Substitutions in a minibinder against a polymerase beta nucleotidyltransferase domain-containing protein

The target is a polymerase beta nucleotidyltransferase domain-containing protein from the Patescibacteria group.

Target sequence: MANNKLYDQIKTIFKKEPEILTAYVIGSTVTKKTTAESDFDLVVVVRNKRIMDSNKVYELVKHLNFPKDLDLSTVDKTSSPIFLFQIITKGELIYEKSRRDKNNFEAFTIHNYYDTAYIRNTYNKFLKDKLAPYAN

Starting binder sequence: NDDDDDDDDDYFKRMRDALRELLPKLKEAKENGKLKSKKDVAEFFMEHLKEQGFFSFGGPVDFDSAEDLLNFLEYKFGDDPEAKKILEAIKKLL

In silico complex, binder last:
């Protein structure tokens, strides 16, 4: 039953904030940290991070007892498509304002990831082909 | 009420319906020798979703992202035995 009390406290706080849509806890495969679980990595999905930024989210949760040092990130639909995709596919969902808000973010993330995938794949293939004569 | 809510619920409802249509096409493609590699299966899956309108710009699909998407959908549709069987069948070919 790890962190159930903490997660309930987070849910209670975030439910009061119209700008906060979902929240995830992410691990080393997403954070790319060399030491496992050195921080409590919390990602908060907001409607507009220019309105609800990381400082405001930190003020909401700074009084809570995190089991490790808090590493807080705030994202919205303008954030990296790759990062957003990793959040929904590899993160642990700990808060959703509504099923609709969760579904909207997930759908946008999938759509946005694959709509930008061609450019990423074409660029990587170009680099690979350009470097192929040197890769003997 | 705003029909935009219906669009996002419709997105995953439409995706579930697309998965149901995929299974017989997948079996046919495998029997016809079109699915010889994990990349072939991933491309077949993602091309089917593109044809159903789930994304408008497509090209060669990163194999890892297709597997990650399948894992997500398996979790997402965990209460639908038919969709789950289809997703498991696709994953076994990857």
């Amino acid at each position: 039953m790890a962190n159930n009390k903490l997660y309930d406290q987070i849910k209670t706080i975030f439910k009061k904030e119209p700008e906060i849509l979902t929240a995830y806890v992410i691990g080393s495969t997403v954070t790319k940290k060399t030491t496992a679980e050195s921080d409590f990595d919390l990602v908060v999905v907001v409607r507009n991070k220019r309105i609800m930024d990381s400082n405001k989210v930190y003020e909401l949760v700074k009084h809570l007892n995190f089991p490790k040092d808090l590493d807080l990130s705030t994202v919205d639909k303008t954030s990296s498509p790759i990062f957003l995709f990793q959040i929904i596919t590899k993160g642990e969902l700990i808060y959703e304002k509504s099923r609709r808000d969760k579904n909207n973010f997930e759908a946008f993330t999938i759509h946005n990831y694959y709509d930008t995938a061609y450019i990423r794949n074409t660029y990587n293939k170009f680099l690979k082909d350009k470097l192929a004569p040197y890769a003997n | 009420n705003d029909d935009d809510d219906d669009d996002d619920d419709d997105y995953f409802k439409r995706m579930r319906d697309a998965l149901r249509e995929l299974l017989p096409k997948l079996k046919e493609a495998k029997e016809n020798g079109k699915l010889k590699s994990k990349k072939d299966v991933a491309e077949f899956f993602m091309e089917h979703l593109k044809e159903q309108g789930f994304f408008s710009f497509g090209g060669p699909v990163d194999f890892d992202s297709a597997e990650d998407l399948l894992n997500f959908l398996e979790y997402k549709f965990g209460d639908d035995p038919e969709a789950k069987k289809i997703l498991e069948a696709i994953k076994k070919l990857l």

All structures and binding outcomes here are computed predictions, not assay results.

The first design, D8->G with K76->Y, is far less likely to bind than the start, by the model. Originally, D8 in binder helix 1 hydrogen bonds to target N104, and K76 in helix 3 pairs with target E106. The variant has no reliable placement, so the lost salt bridge is only a possible cause. The start remains the working design.

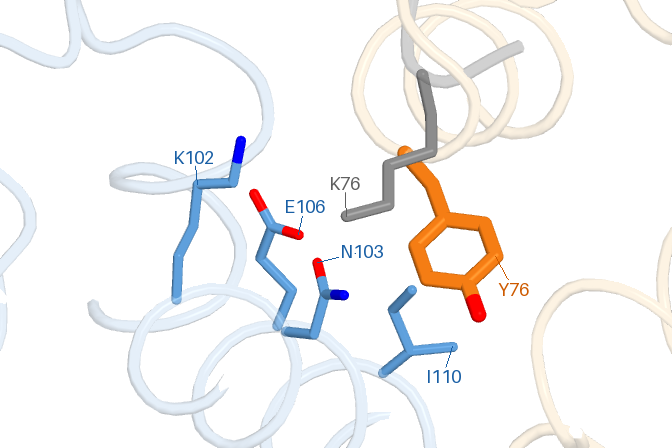
K76->Y overlaid on the earlier pose, with the old side chain gray, the new one orange, and target K102, N103, E106 and I110 blue. In every panel, a dashed line is a polar contact in that particular model; the discussion ignores those that don't recur across predictions.

Combining F54->Q, F57->L and P60->Q is predicted to be severely damaging. These binder loop residues originally meet target H111, D115 and Y118. The model cannot settle on a complex, and the individual effects are inseparable.

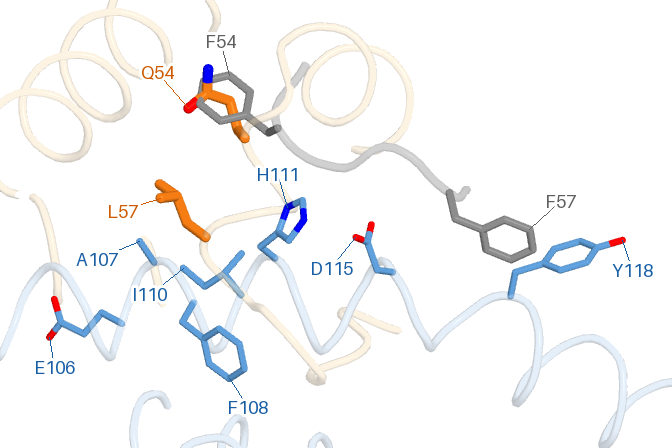
F57->L and F54->Q on the earlier pose, near target H111, D115 and Y118.

D5->P with F57->G is predicted to be tolerated, without gain, and is not retained. Binder position 5 has no stable contact in either form. G57 gives up packing against target D115 and Y118 but keeps the backbone hydrogen bond to D115, suggesting that the ring is dispensable.

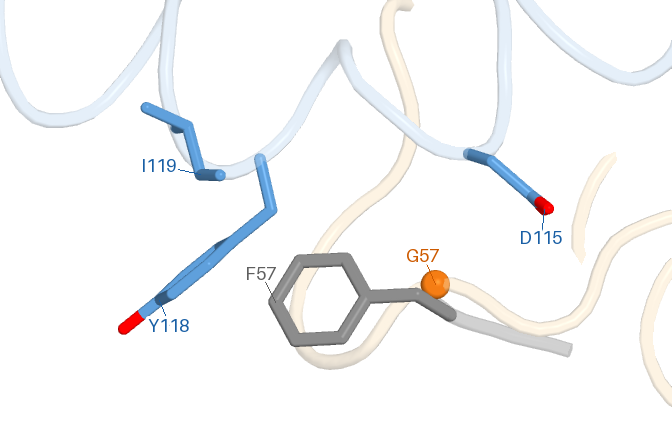
F57->G beside target D115, Y118 and I119.

The model rates M46->Y with F54->K as strongly damaging. M46, in binder helix 2, lies against target Y114. A rigid ring may fit there less easily than flexible methionine, but the pose is uncertain and the new lysine could also be responsible.

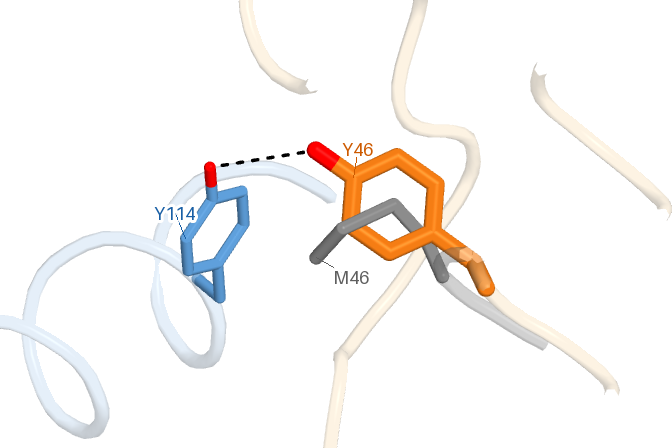
M46->Y beside target Y114.

With D5->P and F55->L, predicted binding becomes much less likely, and no dependable pose emerges. Because D5->P is tolerated in an earlier pair, suspicion falls on binder loop residue F55, whose aromatic packing against target Y114 leucine may not reproduce.

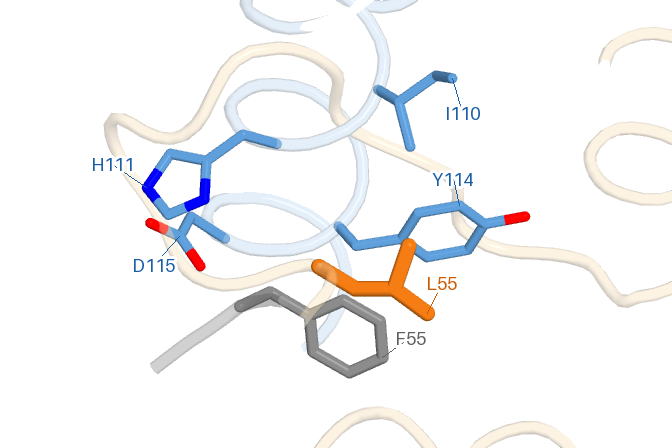
F55->L on the earlier pose, near target I110, H111 and Y114.

M46->I with F54->W is predicted to be highly damaging. I46 still rests on target Y114, and the W54 backbone still bonds to target H111. Binder D68 loses contact with target F85, but this hardly explains so large a decline.

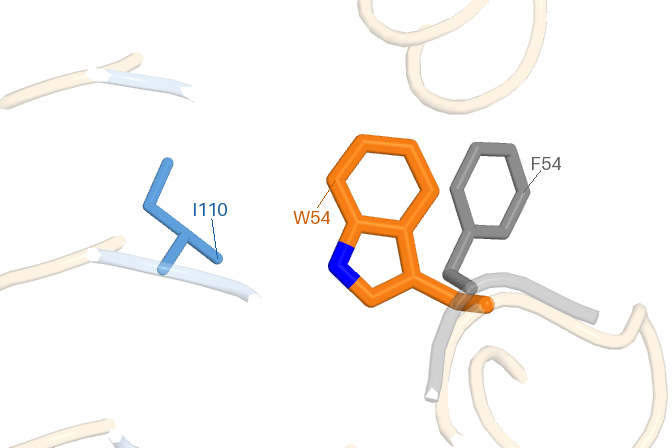
F54->W beside target I110.

A design carrying D4->N, S65->T and D68->L is far less likely to bind, by the model, and cannot be placed reliably. In binder helix 3, S65 originally hydrogen bonds to target Y114, and D68 pairs with target K90. Threonine's extra methyl might crowd its site, and leucine cannot form the salt bridge.

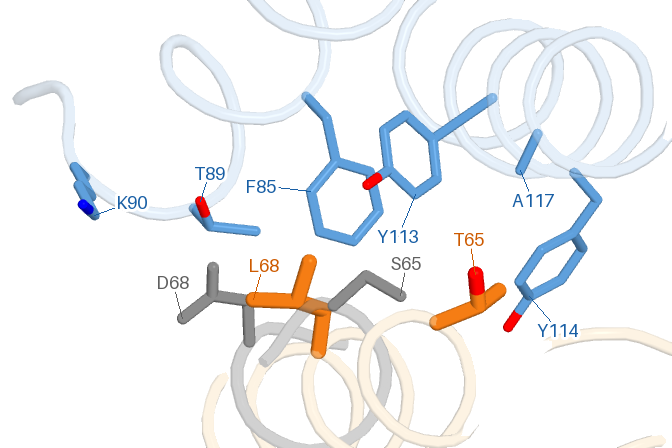
S65->T and D68->L near target F85, K90, Y113 and Y114.

Together, D4->W, F54->E and S65->L are predicted to be very damaging. W4 only grazes target R100, and E54 keeps its backbone bond. L65 loses serine's side-chain hydrogen bond to target Y114 and its packing on F85, while binder F12 and F57 part from target I110 and D115, respectively. The bulkier leucine may displace the binder.

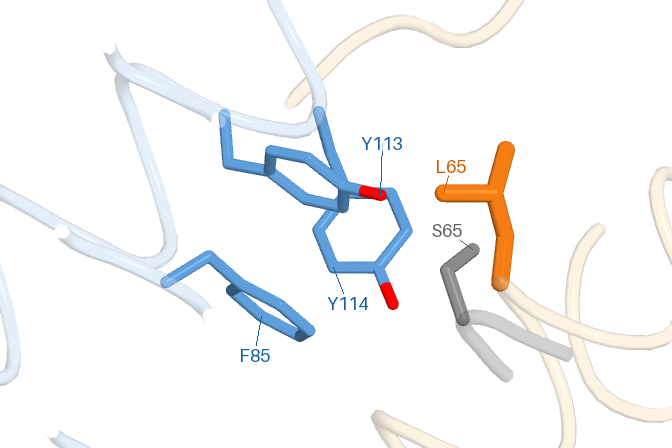
S65->L among target F85, Y113 and Y114.

Y11->V, P60->A and F72->L make binding much less likely in the model. Each shrinks a side chain that touches the target: Y11 at target A107, P60 at target Y118, and F72 at target I88, T89, E106 and I110. Lost packing is plausible, although the new pose is unresolved.

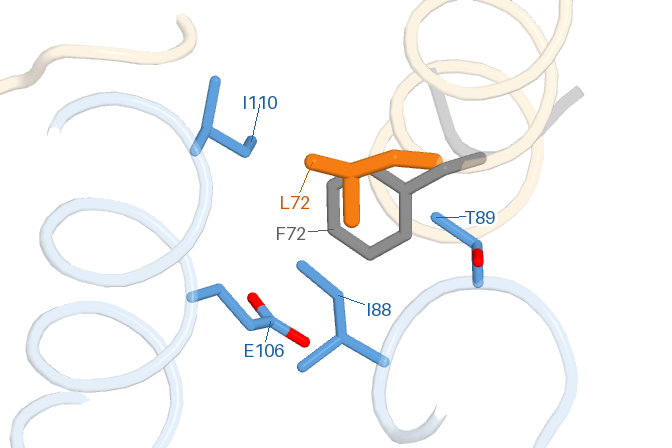
F72->L on the earlier pose, near target I88, T89, E106 and I110.

The set Y11->L, F12->Y and G59->R is predicted to be severely damaging, leaving no trustworthy pose. F12 in binder helix 1 nestles among target N103, E106, A107 and I110, where an added hydroxyl may fit poorly. The other substitutions could matter as much.

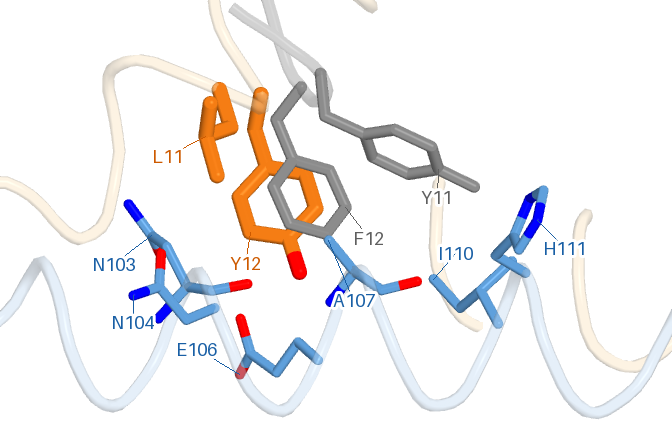
F12->Y and Y11->L on the earlier pose, near target N103, E106, A107 and I110.

For F57->L with V61->T, the model finds binding far less likely. T61 gains contact with target A117, but L57 loses the backbone bond to target D115, and binder P60 leaves target Y118. Since the tolerated glycine at binder position 57 keeps that bond, loop geometry may matter more than side-chain size.

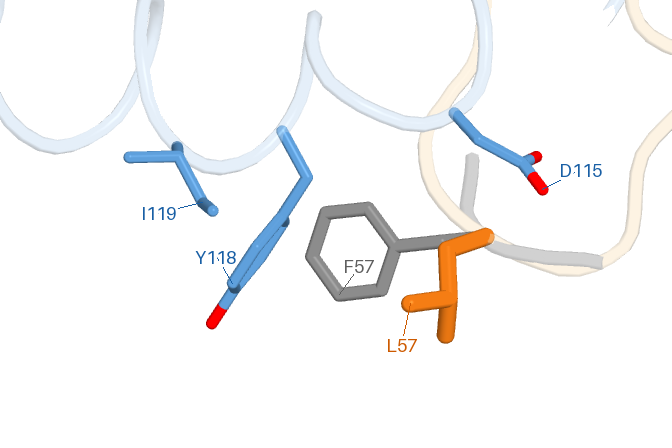
F57->L beside target D115, Y118 and I119.

D8->G with S56->P is predicted to be advantageous. G8 hydrogen bonds to target N104 through its backbone. P56 trades a backbone bond to target D115 for packing against H111. Binder F55 gains contact with target I110, while binder F54 loses its bond to target H111. Proline may steady the loop in a better-packed shape, though neither substitution is tested alone. Both enter the working design.

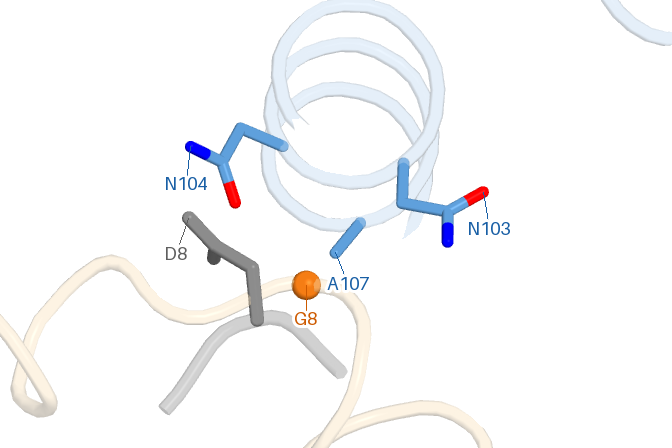
D8->G beside target N103, N104 and A107.

Adding D5->P and D62->E is strongly damaging in the prediction, with no reliable complex. Binder D5 has no lasting contact and D62 merely brushes target Y113, so the contacts of these loop residues do not explain the result.

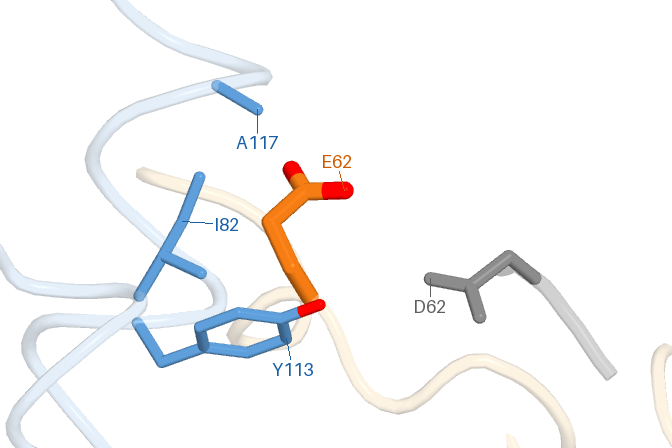
D62->E on the earlier pose, near target I82, Y113 and A117.

The design with D3->N, D68->G and L69->V is much less likely to bind, by the model, and its placement is uncertain. Glycine removes the charge that pairs with target K90 and may loosen binder helix 3. Valine may not reach target I110 and Y114 as leucine does.

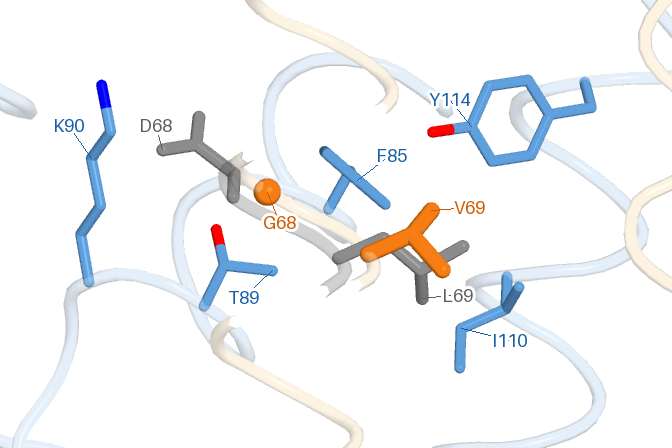
D68->G and L69->V on the earlier pose, near target F85, K90, I110 and Y114.

D3->L, D4->F and D6->I are together predicted to be advantageous. The original aspartates, in the binder's N-terminal loop, scarcely engage the target. Now L3 lies against target R47 and K77, with a backbone bond to K77. F4 settles among target L21, K77, N104, F105 and F108, and I6 covers target A107 and F108. Binder D9 also gains a salt bridge to target R100, and binder Y11 reaches target H111. Burying this largely hydrophobic patch probably accounts for the gain, and all three substitutions join the working design.

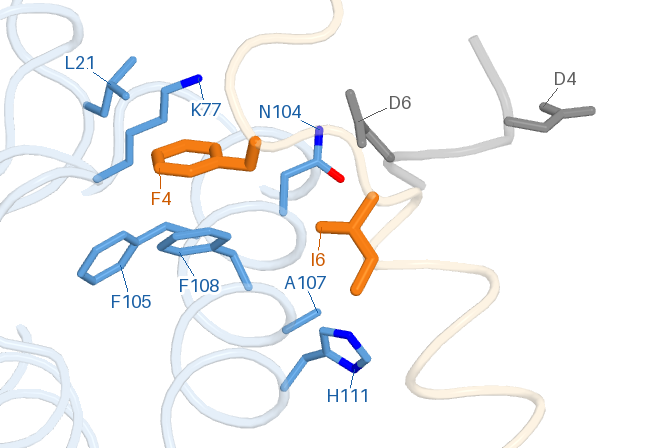
D4->F and D6->I near target L21, K77, F105 and F108, with the old binder laid onto the new pose.

G58->E with F72->Q lowers the modelled likelihood of binding. E58 loses glycine's backbone bond to target D115. Q72 still touches target I88 and T89 and hydrogen bonds to E106, but no longer reaches I110. Binder D9, Y11 and F55 also lose contact with target R99, H111 and I110, respectively. The new polar bond apparently does not repay these losses.

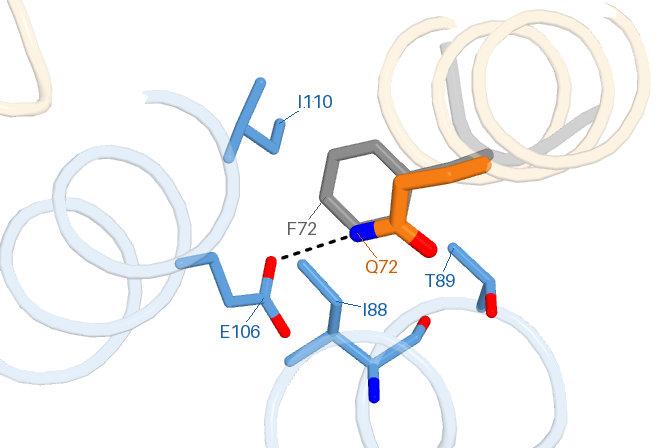
F72->Q among target I88, T89, E106 and I110.

Introducing D7->Q, G8->H and F12->T is predicted to be highly damaging, and the model finds no convincing pose. The substitutions remove the charge facing target R100, add bulk beside target N104, and take away the ring lying on target A107 and I110. Any of these could contribute.

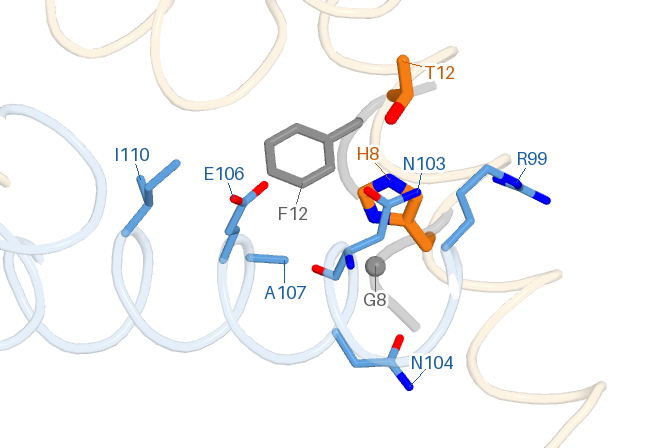
G8->H and F12->T on the earlier pose, near target N103, N104, A107 and I110.

With D9->E, F57->M and K76->P, the design is less likely to bind, by the model. M57 preserves the contacts with target D115. E9, however, loses the salt bridges to target R99 and R100, binder D7 also parts from R100, and P76 gives up the bonds to target N103 and E106. Disruption of this polar network is the likely cause, and proline may also distort binder helix 3.

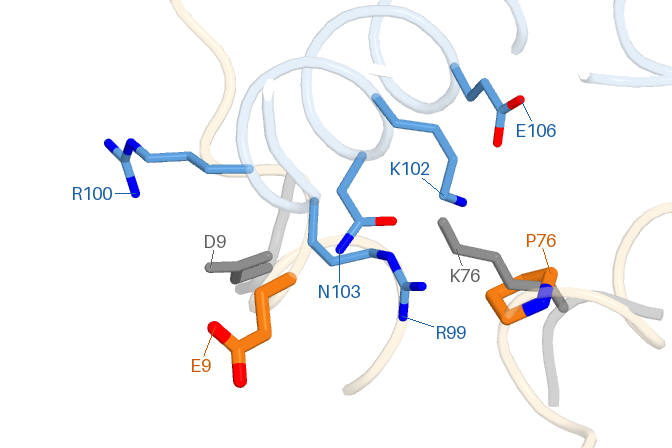
D9->E and K76->P near target R99, R100, N103 and E106.

The best design overall carries D3->L, D4->F, D6->I, D8->G and S56->P. By the model, it is far more likely to bind than the start, and its interface is predicted with confidence.

Final binder sequence: NDLFDIDGDDYFKRMRDALRELLPKLKEAKENGKLKSKKDVAEFFMEHLKEQGFFPFGGPVDFDSAEDLLNFLEYKFGDDPEAKKILEAIKKLL

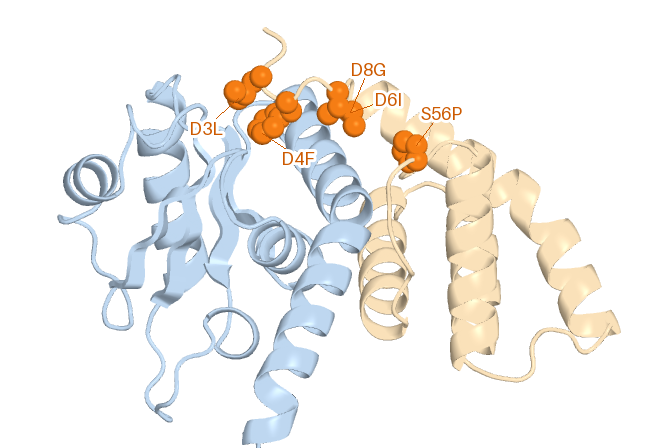
The final complex, with the target pale blue, the binder pale orange and side chains that differ from the start as orange spheres.

The predictions favor a binder that covers the target's helical face at A107, F108, I110, H111 and Y114 with nonpolar side chains and extends toward target L21 and F105. On the binder, this means hydrophobic residues at positions 3, 4 and 6, aromatic rings at 11, 12, 55 and 72, methionine at 46 and leucine at 69. A small hydrogen-bonding serine suits binder position 65, and G8 and P56 are favored as a pair. The backbone at binder positions 57 and 58 should stay within bonding reach of target D115. Complementary charges border this core: binder D7 and D9 face target R100, with D9 also reaching R99, binder D68 faces target K90, and binder K76 faces target E106.

The predictions disfavor designs that shrink the core aromatics, enlarge binder S65, replace binder M46 or F54, disturb the loop's bonds at 57 and 58, or break the salt bridges. Because every design changes several residues, these preferences for individual positions remain inferences.